# Tuning a helical minibinder against a bacterial nucleotidyltransferase domain protein

An arginine, long and positively charged, sits among leucine, methionine and tyrosine side chains on one helix of the target, a bacterial polymerase beta nucleotidyltransferase domain-containing protein. Facing it is a 64-residue minibinder with two helices. All structures and effects on binding here are a prediction model's presumably sensible guesses, and none has been measured.

Target sequence: MCGKSSTLQRRKILGLTKTMLKYNKQKLNQIFKKHDVVFAYLFGSQVSGKTNSESDVDIAVYLDENCADFFKTRLTLIEKLQALFRKDVEVIILNEQKSIFFKFVIIKEGQVLFEQNHSKRVGFELETMRDYYDYQPFLRAYNYAYLERGLSKI

Starting binder: MTERQREYLEKLFALRRRYDRKMDAVADDYEKNGGPVQVAMARWGKLADEFNREHEELFERFTQ

Predicted complex (target, then binder):
Amino acid sequence: MCGKSSTLQRRKILGLTKTMLKYNKQKLNQIFKKHDVVFAYLFGSQVSGKTNSESDVDIAVYLDENCADFFKTRLTLIEKLQALFRKDVEVIILNEQKSIFFKFVIIKEGQVLFEQNHSKRVGFELETMRDYYDYQPFLRAYNYAYLERGLSKI
Amino acid sequence: MTERQREYLEKLFALRRRYDRKMDAVADDYEKNGGPVQVAMARWGKLADEFNREHEELFERFTQ
């Protein structure tokens, strides 16, 4: 069945693959909705297709901005998701993530695990792409210092 | 600022504006039509590589 079609890619995009991680999708969605998750990615070894069954499950979540306590929510999600997957789970809170590169890798190599607001997820991805490639319209403070050094050589 | 430096900046800003428009088109397509994010990222990465090459060529012309 492994043809040249986009079927496997389509399954990966929709987060429906059974080859890497098995879980109850309805229960997963219930956990995320109850705990202020707007969208989430599965990333790390569970996405790469490696057969290392001892790898942690790595999940990145974007929480609703009105969430009262990101730290407590992260701990609750770890507890609930460990019970669901029956594996060690790490949870990253995207809202607080300062590393543009890390966010870019999660988006590029991860799979969408859940989304409640499509526009929020797409907006997050575009913002991350803009930040990663330094695409923002000319930023005077950052770009001026670099330009001045280059100009001095001209 | 010298005339040479002024000319360089004018060409650099024109180059950036051209690539800004191309990247905006990729973002608009992804936002409107969806599809795999990896496709949008690949398009953006290709444009970034092209911009970097053109900028390096521009800089070299003005530093020789």

Every residue named below with a number above 100 belongs to the target, and the rest belong to the binder. Each design is compared with the template, the best design so far, and its mutations carry forward only if it is favored.

## 1. D24Y+T63Q

Problem: What follows from D24Y in helix 1 plus T63Q at the end of helix 2?

Solution: The calculation is indifferent, so the template stays. Position 24 has no lasting target contact as aspartate or tyrosine. T63 rests against K153, whereas glutamine only grazes K153 and I154.

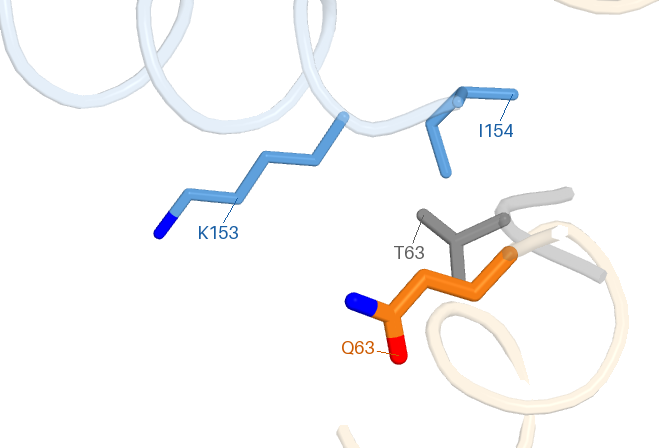
T63Q near K153 and I154, with the old side chain gray, the new one orange and target residues blue. Here and below, any dashes link polar atoms that lie close in one sampled model; the discussion ignores those that don't recur across predictions.

## 2. E31D+P36A

Problem: How does the binder fare with E31D in helix 1 and P36A in the loop?

Solution: It is disfavored by the calculation. In the template, E31 lies against V122 and P36 has no stable contact. The mutant cannot be placed reliably, so its contacts offer no explanation.

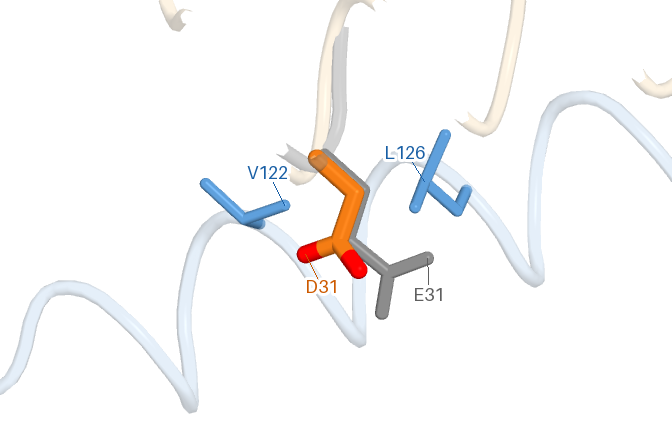
E31D beside target V122 and L126.

## 3. V37I+W44M

Problem: V37I+W44M enlarges one helix 2 side chain and slims another. What results?

Solution: The calculation strongly favors this design, which becomes the template. I37 keeps valine's contacts with I107 and E125 and also reaches M129. M44 meets M129, R130 and Y133, as tryptophan does. On helix 1, D20 gains a salt bridge to R130, and M23 settles against R130 and Y133. Flexible methionine may leave room for this closer fit, though the two mutations are not tested separately.

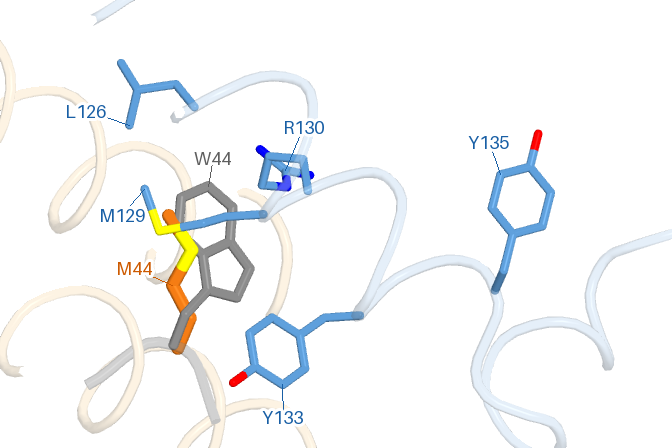
W44M among target L126, M129, R130, Y133 and Y135.

## 4. Y30Q+F62Y

Problem: What if Y30Q removes a tyrosine from helix 1 while F62Y adds one to helix 2?

Solution: The pair is strongly disfavored. Y30 covers V122, L126 and M129 and hydrogen-bonds to E125, while F62 touches I154. The mutant's placement is uncertain, so it is only an inference that glutamine cannot replace the ring on this nonpolar patch.

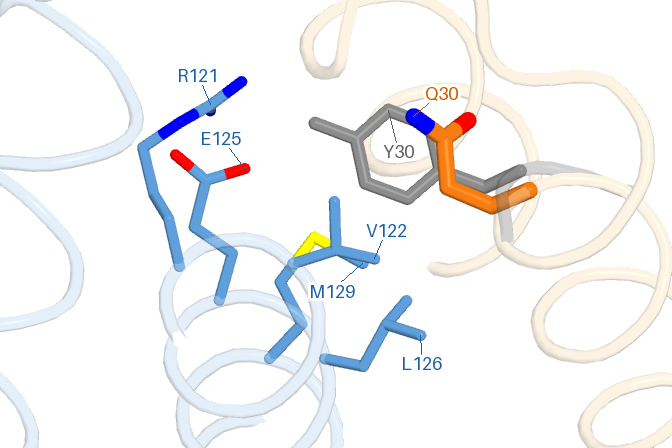
Y30Q with target R121, V122, E125, L126 and M129.

## 5. E56K+F62K

Problem: How are two lysines in helix 2, E56K+F62K, received?

Solution: They are neither favored nor disfavored, and the template stands. Position 56 loses its contact with F138, K62 still lies against I154, and L9 picks up L147. Lysine's hydrocarbon stem may be an adequate substitute for the ring here.

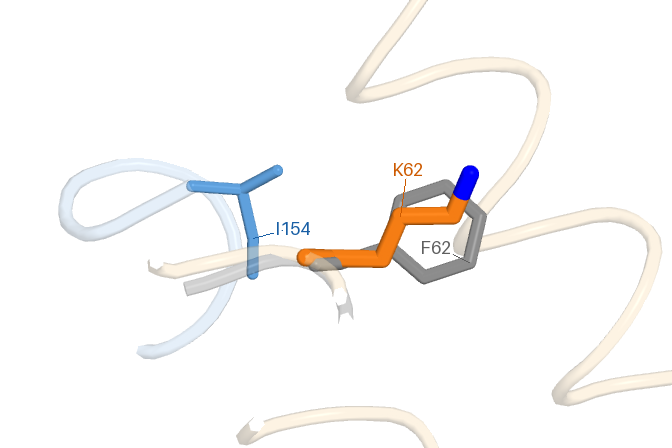
F62K next to target I154.

## 6. A27N+E31D

Problem: A27N+E31D alters neighboring turns of helix 1. What is the effect?

Solution: The calculation strongly disfavors it. Asparagine, like alanine, touches L126, while position 31 shifts from V122 to L126. Short polar side chains now crowd a leucine, plausibly shedding water without gaining hydrogen-bond partners.

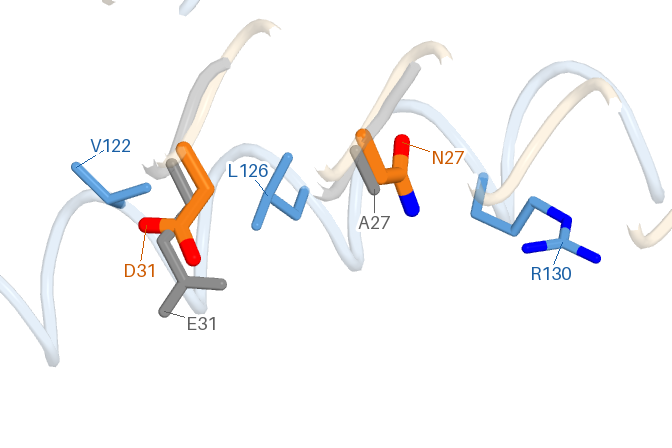
E31D and A27N near target V122, L126 and R130.

## 7. L12R+R16E

Problem: What happens when L12R+R16E adds one charge to helix 1 and reverses another?

Solution: This design is disfavored. Position 12 moves from Y142 to L147. R16, though near the like-charged R130, forms a salt bridge with D134; glutamate loses it and merely brushes R140. The D20 bridge to R130 and M23's contacts with R130 and Y133 also vanish. Repulsion between E16 and D134 may contribute.

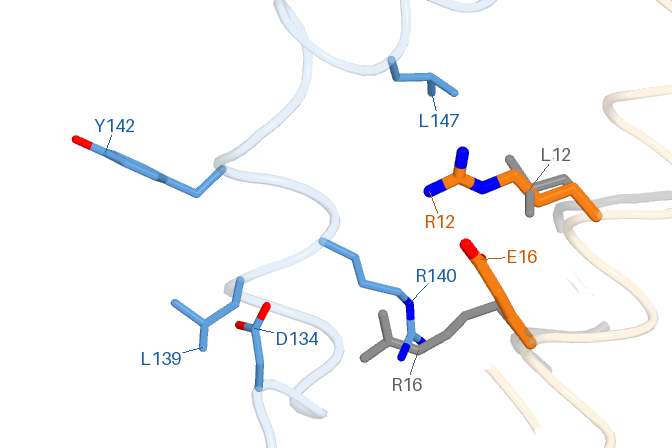
R16E and L12R with target D134, L139, R140, Y142 and L147.

## 8. R16Y+D24T

Problem: R16Y+D24T makes two charged helix 1 positions neutral. How does it compare?

Solution: It is heavily disfavored by the calculation. Y16 lies against P137 and R140 instead of pairing with D134. D24 bridges to R130 in this template, but threonine finds no steady partner. D20 leaves R130, M23 leaves R130 and Y133, and both return to Y135, as in the starting binder. The charge pairs therefore seem to hold helix 1 in position.

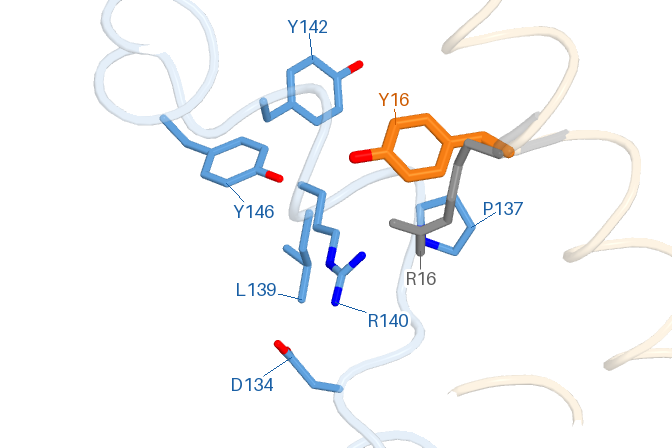
R16Y among target D134, P137, L139, R140, Y142 and Y146.

## 9. Y30V+F62I

Problem: What comes of Y30V+F62I, which swaps a ring on each helix for a branched side chain?

Solution: The calculation disfavors the swap. V30 retains L126 but loses V122, M129 and the hydrogen bond to E125, suggesting that it lacks the necessary reach. I62 still meets I154. Elsewhere, E31 slides from V122 to L126, L9 gains L147, R4 releases I154 and T63 releases K153.

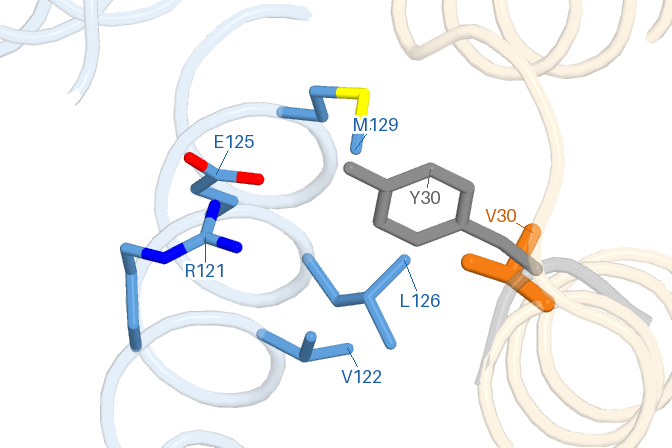
Y30V with target R121, V122, E125, L126 and M129.

## 10. L12A+D20W

Problem: L12A+D20W shrinks one helix 1 side chain and enlarges another. What results?

Solution: The design is strongly disfavored. A12 keeps leucine's contact with Y142, but W20 rests on D134 in place of bridging to R130. R16 loses its bridge to D134, and M23 parts from R130 and Y133, although E31 gains L126. The bulky indole probably disrupts the charged cluster.

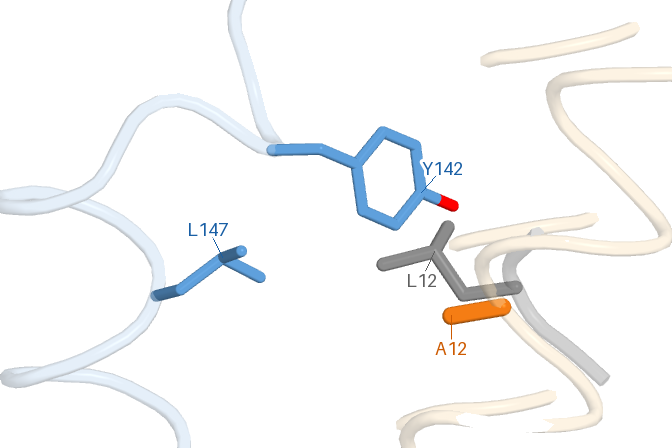
L12A beside target Y142 and L147.

## 11. Q38W+F62V

Problem: How do Q38W and F62V, at opposite ends of helix 2, perform together?

Solution: The calculation disfavors them by a wide margin. Q38 hydrogen-bonds to the backbone of K108, whereas tryptophan makes no persistent contact. V62 stays on I154, but T63 loses K153. Glutamine's amide may anchor its end of the helix, though the smaller residue at 62 could also matter.

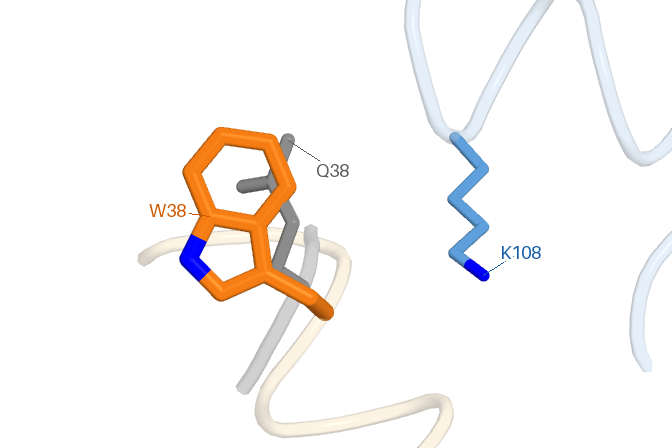
Q38W near target K108.

## 12. R16L+E56V

Problem: What if R16L+E56V replaces a charge on each helix with a hydrophobic side chain?

Solution: The result is disfavored. Position 16 gives up its bridge to D134, position 56 gives up F138, and neither finds a stable new partner. Since design 5 tolerates losing the F138 contact, the missing bridge is the likelier cause, although R16L is not tested alone.

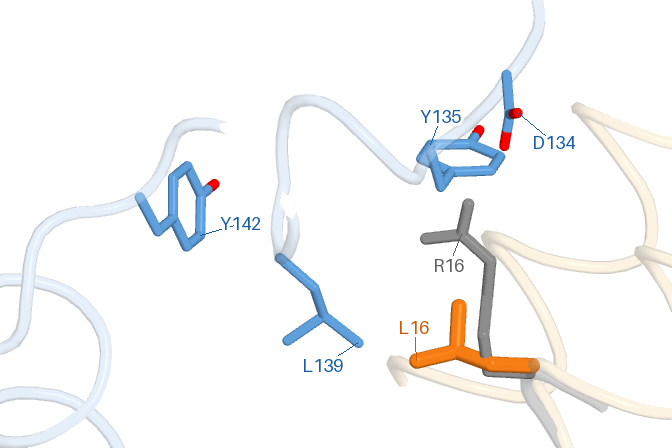
R16L with target D134, Y135, L139 and Y142.

## 13. M44Y+N52I

Problem: What does M44Y+N52I do in the middle of helix 2?

Solution: It leaves the design strongly disfavored. Y44 touches M129, R130 and Y133 just as methionine does, while I52 loses asparagine's contact with F138. D20 also separates from R130, M23 from Y133, and Y30 from M129. The D20 bridge is likewise absent with W44, hinting that a rigid ring here hinders helix 1's approach.

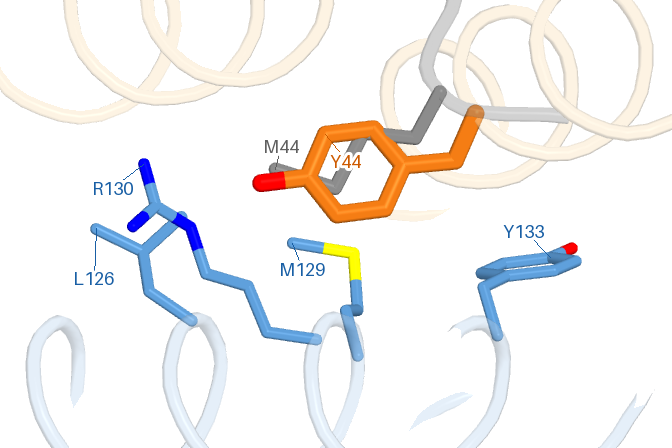
M44Y among target L126, M129, R130 and Y133.

## 14. A27N+M44E

Problem: A27N+M44E puts an amide on helix 1 and an acid on helix 2. How does it fare?

Solution: The calculation strongly disfavors it. N27 remains on L126, but E44 keeps only Y133, dropping M129 and R130. D20 and M23 lose R130 too. Glutamate forms no bridge with that arginine, so this spot appears to suit nonpolar packing. A27N, also present in design 6, may share the cost.

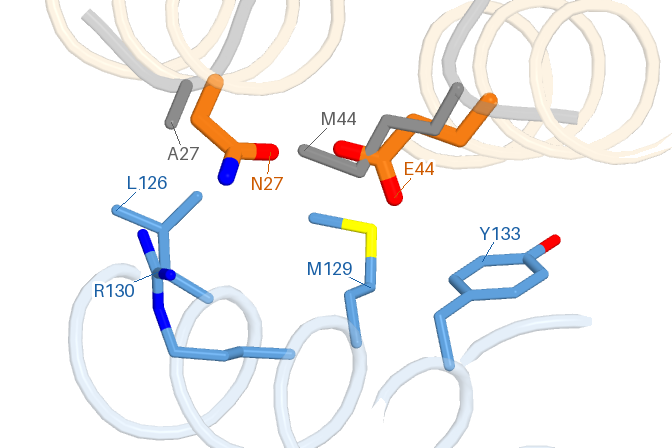
M44E and A27N with target L126, M129, R130 and Y133.

## 15. M23K+F62L

Problem: What is the outcome of M23K in helix 1 combined with F62L in helix 2?

Solution: The combination is strongly disfavored. K23 trades methionine's packing against R130 and Y133 for a salt bridge to D134, and D20 loses its bridge to R130. L62 keeps I154. New contacts appear between E31 and L126, F51 and F138, and T63 and I154, but apparently they cannot offset the rearrangement around R130.

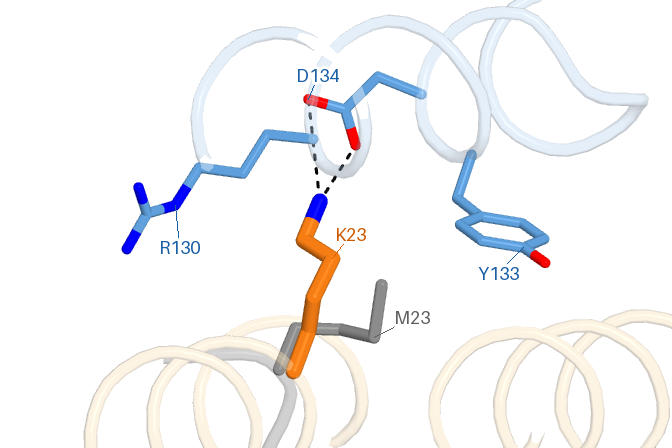
M23K beside target R130, Y133 and D134.

## 16. L12Y+F59V

Problem: L12Y+F59V adds a ring to helix 1 and removes one from helix 2. What follows?

Solution: The calculation disfavors this design. Y12 leaves Y142 and only skims L147, which Y8 now contacts. F59 spans G150, K153 and I154, whereas valine meets Y146 instead. A broad ring may better cover the surface left open by glycine, but either mutation could be responsible.

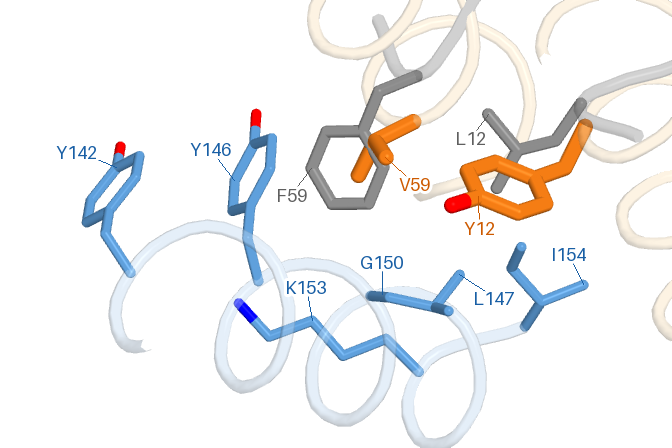
F59V and L12Y with target Y142, Y146, L147, G150, K153 and I154.

## 17. Y8F+E31R

Problem: What happens when Y8F+E31R removes a hydroxyl and reverses a charge in helix 1?

Solution: The design is favored by the calculation and becomes the template. F8 keeps tyrosine's contacts with L151 and I154, nonpolar side chains that need no hydroxyl. R31 retains V122 and adds L126, perhaps because its long stem spans both. The share owed to each mutation is unknown.

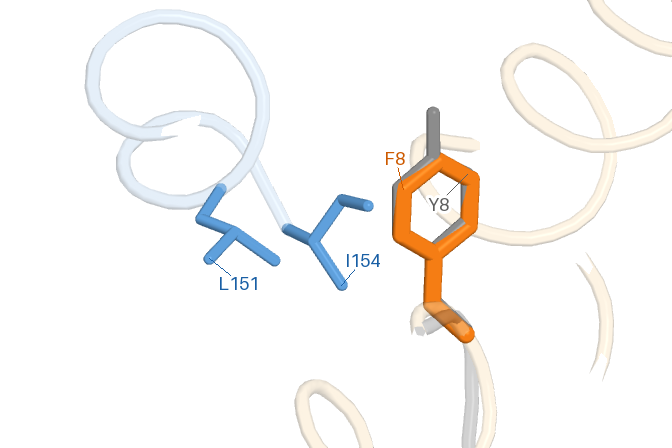
Y8F next to target L151 and I154.

## What the target wants from a binder

The best design overall carries Y8F+E31R+V37I+W44M. The calculation strongly favors it over the starting binder and models its interface with confidence.

Final binder: MTERQREFLEKLFALRRRYDRKMDAVADDYRKNGGPIQVAMARMGKLADEFNREHEELFERFTQ

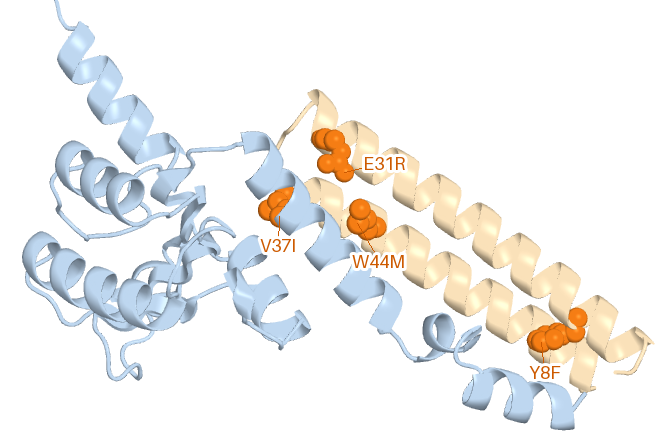
The whole final complex, with the target pale blue, the binder pale orange and side chains that differ from the start as orange spheres.

Because mutations come in pairs, preferences at single positions are inferences. At the center, the predictions favor nonpolar side chains without rings: isoleucine at 37 against I107 and M129, methionine at 44 against M129, R130 and Y133, and methionine at 23 beside R130. Alongside them they favor complementary charges, with D20 and D24 facing R130 and R16 facing D134.

On the V122 and L126 patch, the predictions favor tyrosine at 30, which also hydrogen-bonds to E125, a small alanine at 27 and a long arginine at 31. Nearby, glutamine at 38 supplies a hydrogen bond to the K108 backbone. Toward the target's C-terminus, they favor hydrophobic cover from F8, L12 and F59, while position 62 reaches I154 with a variety of side chains.

The predictions argue against short polar residues at 27 and 31, a ring or an acid at 44, smaller side chains at 30 or 59, tryptophan at 20 or 38, lysine at 23, and changes that break the salt bridges to R130 and D134.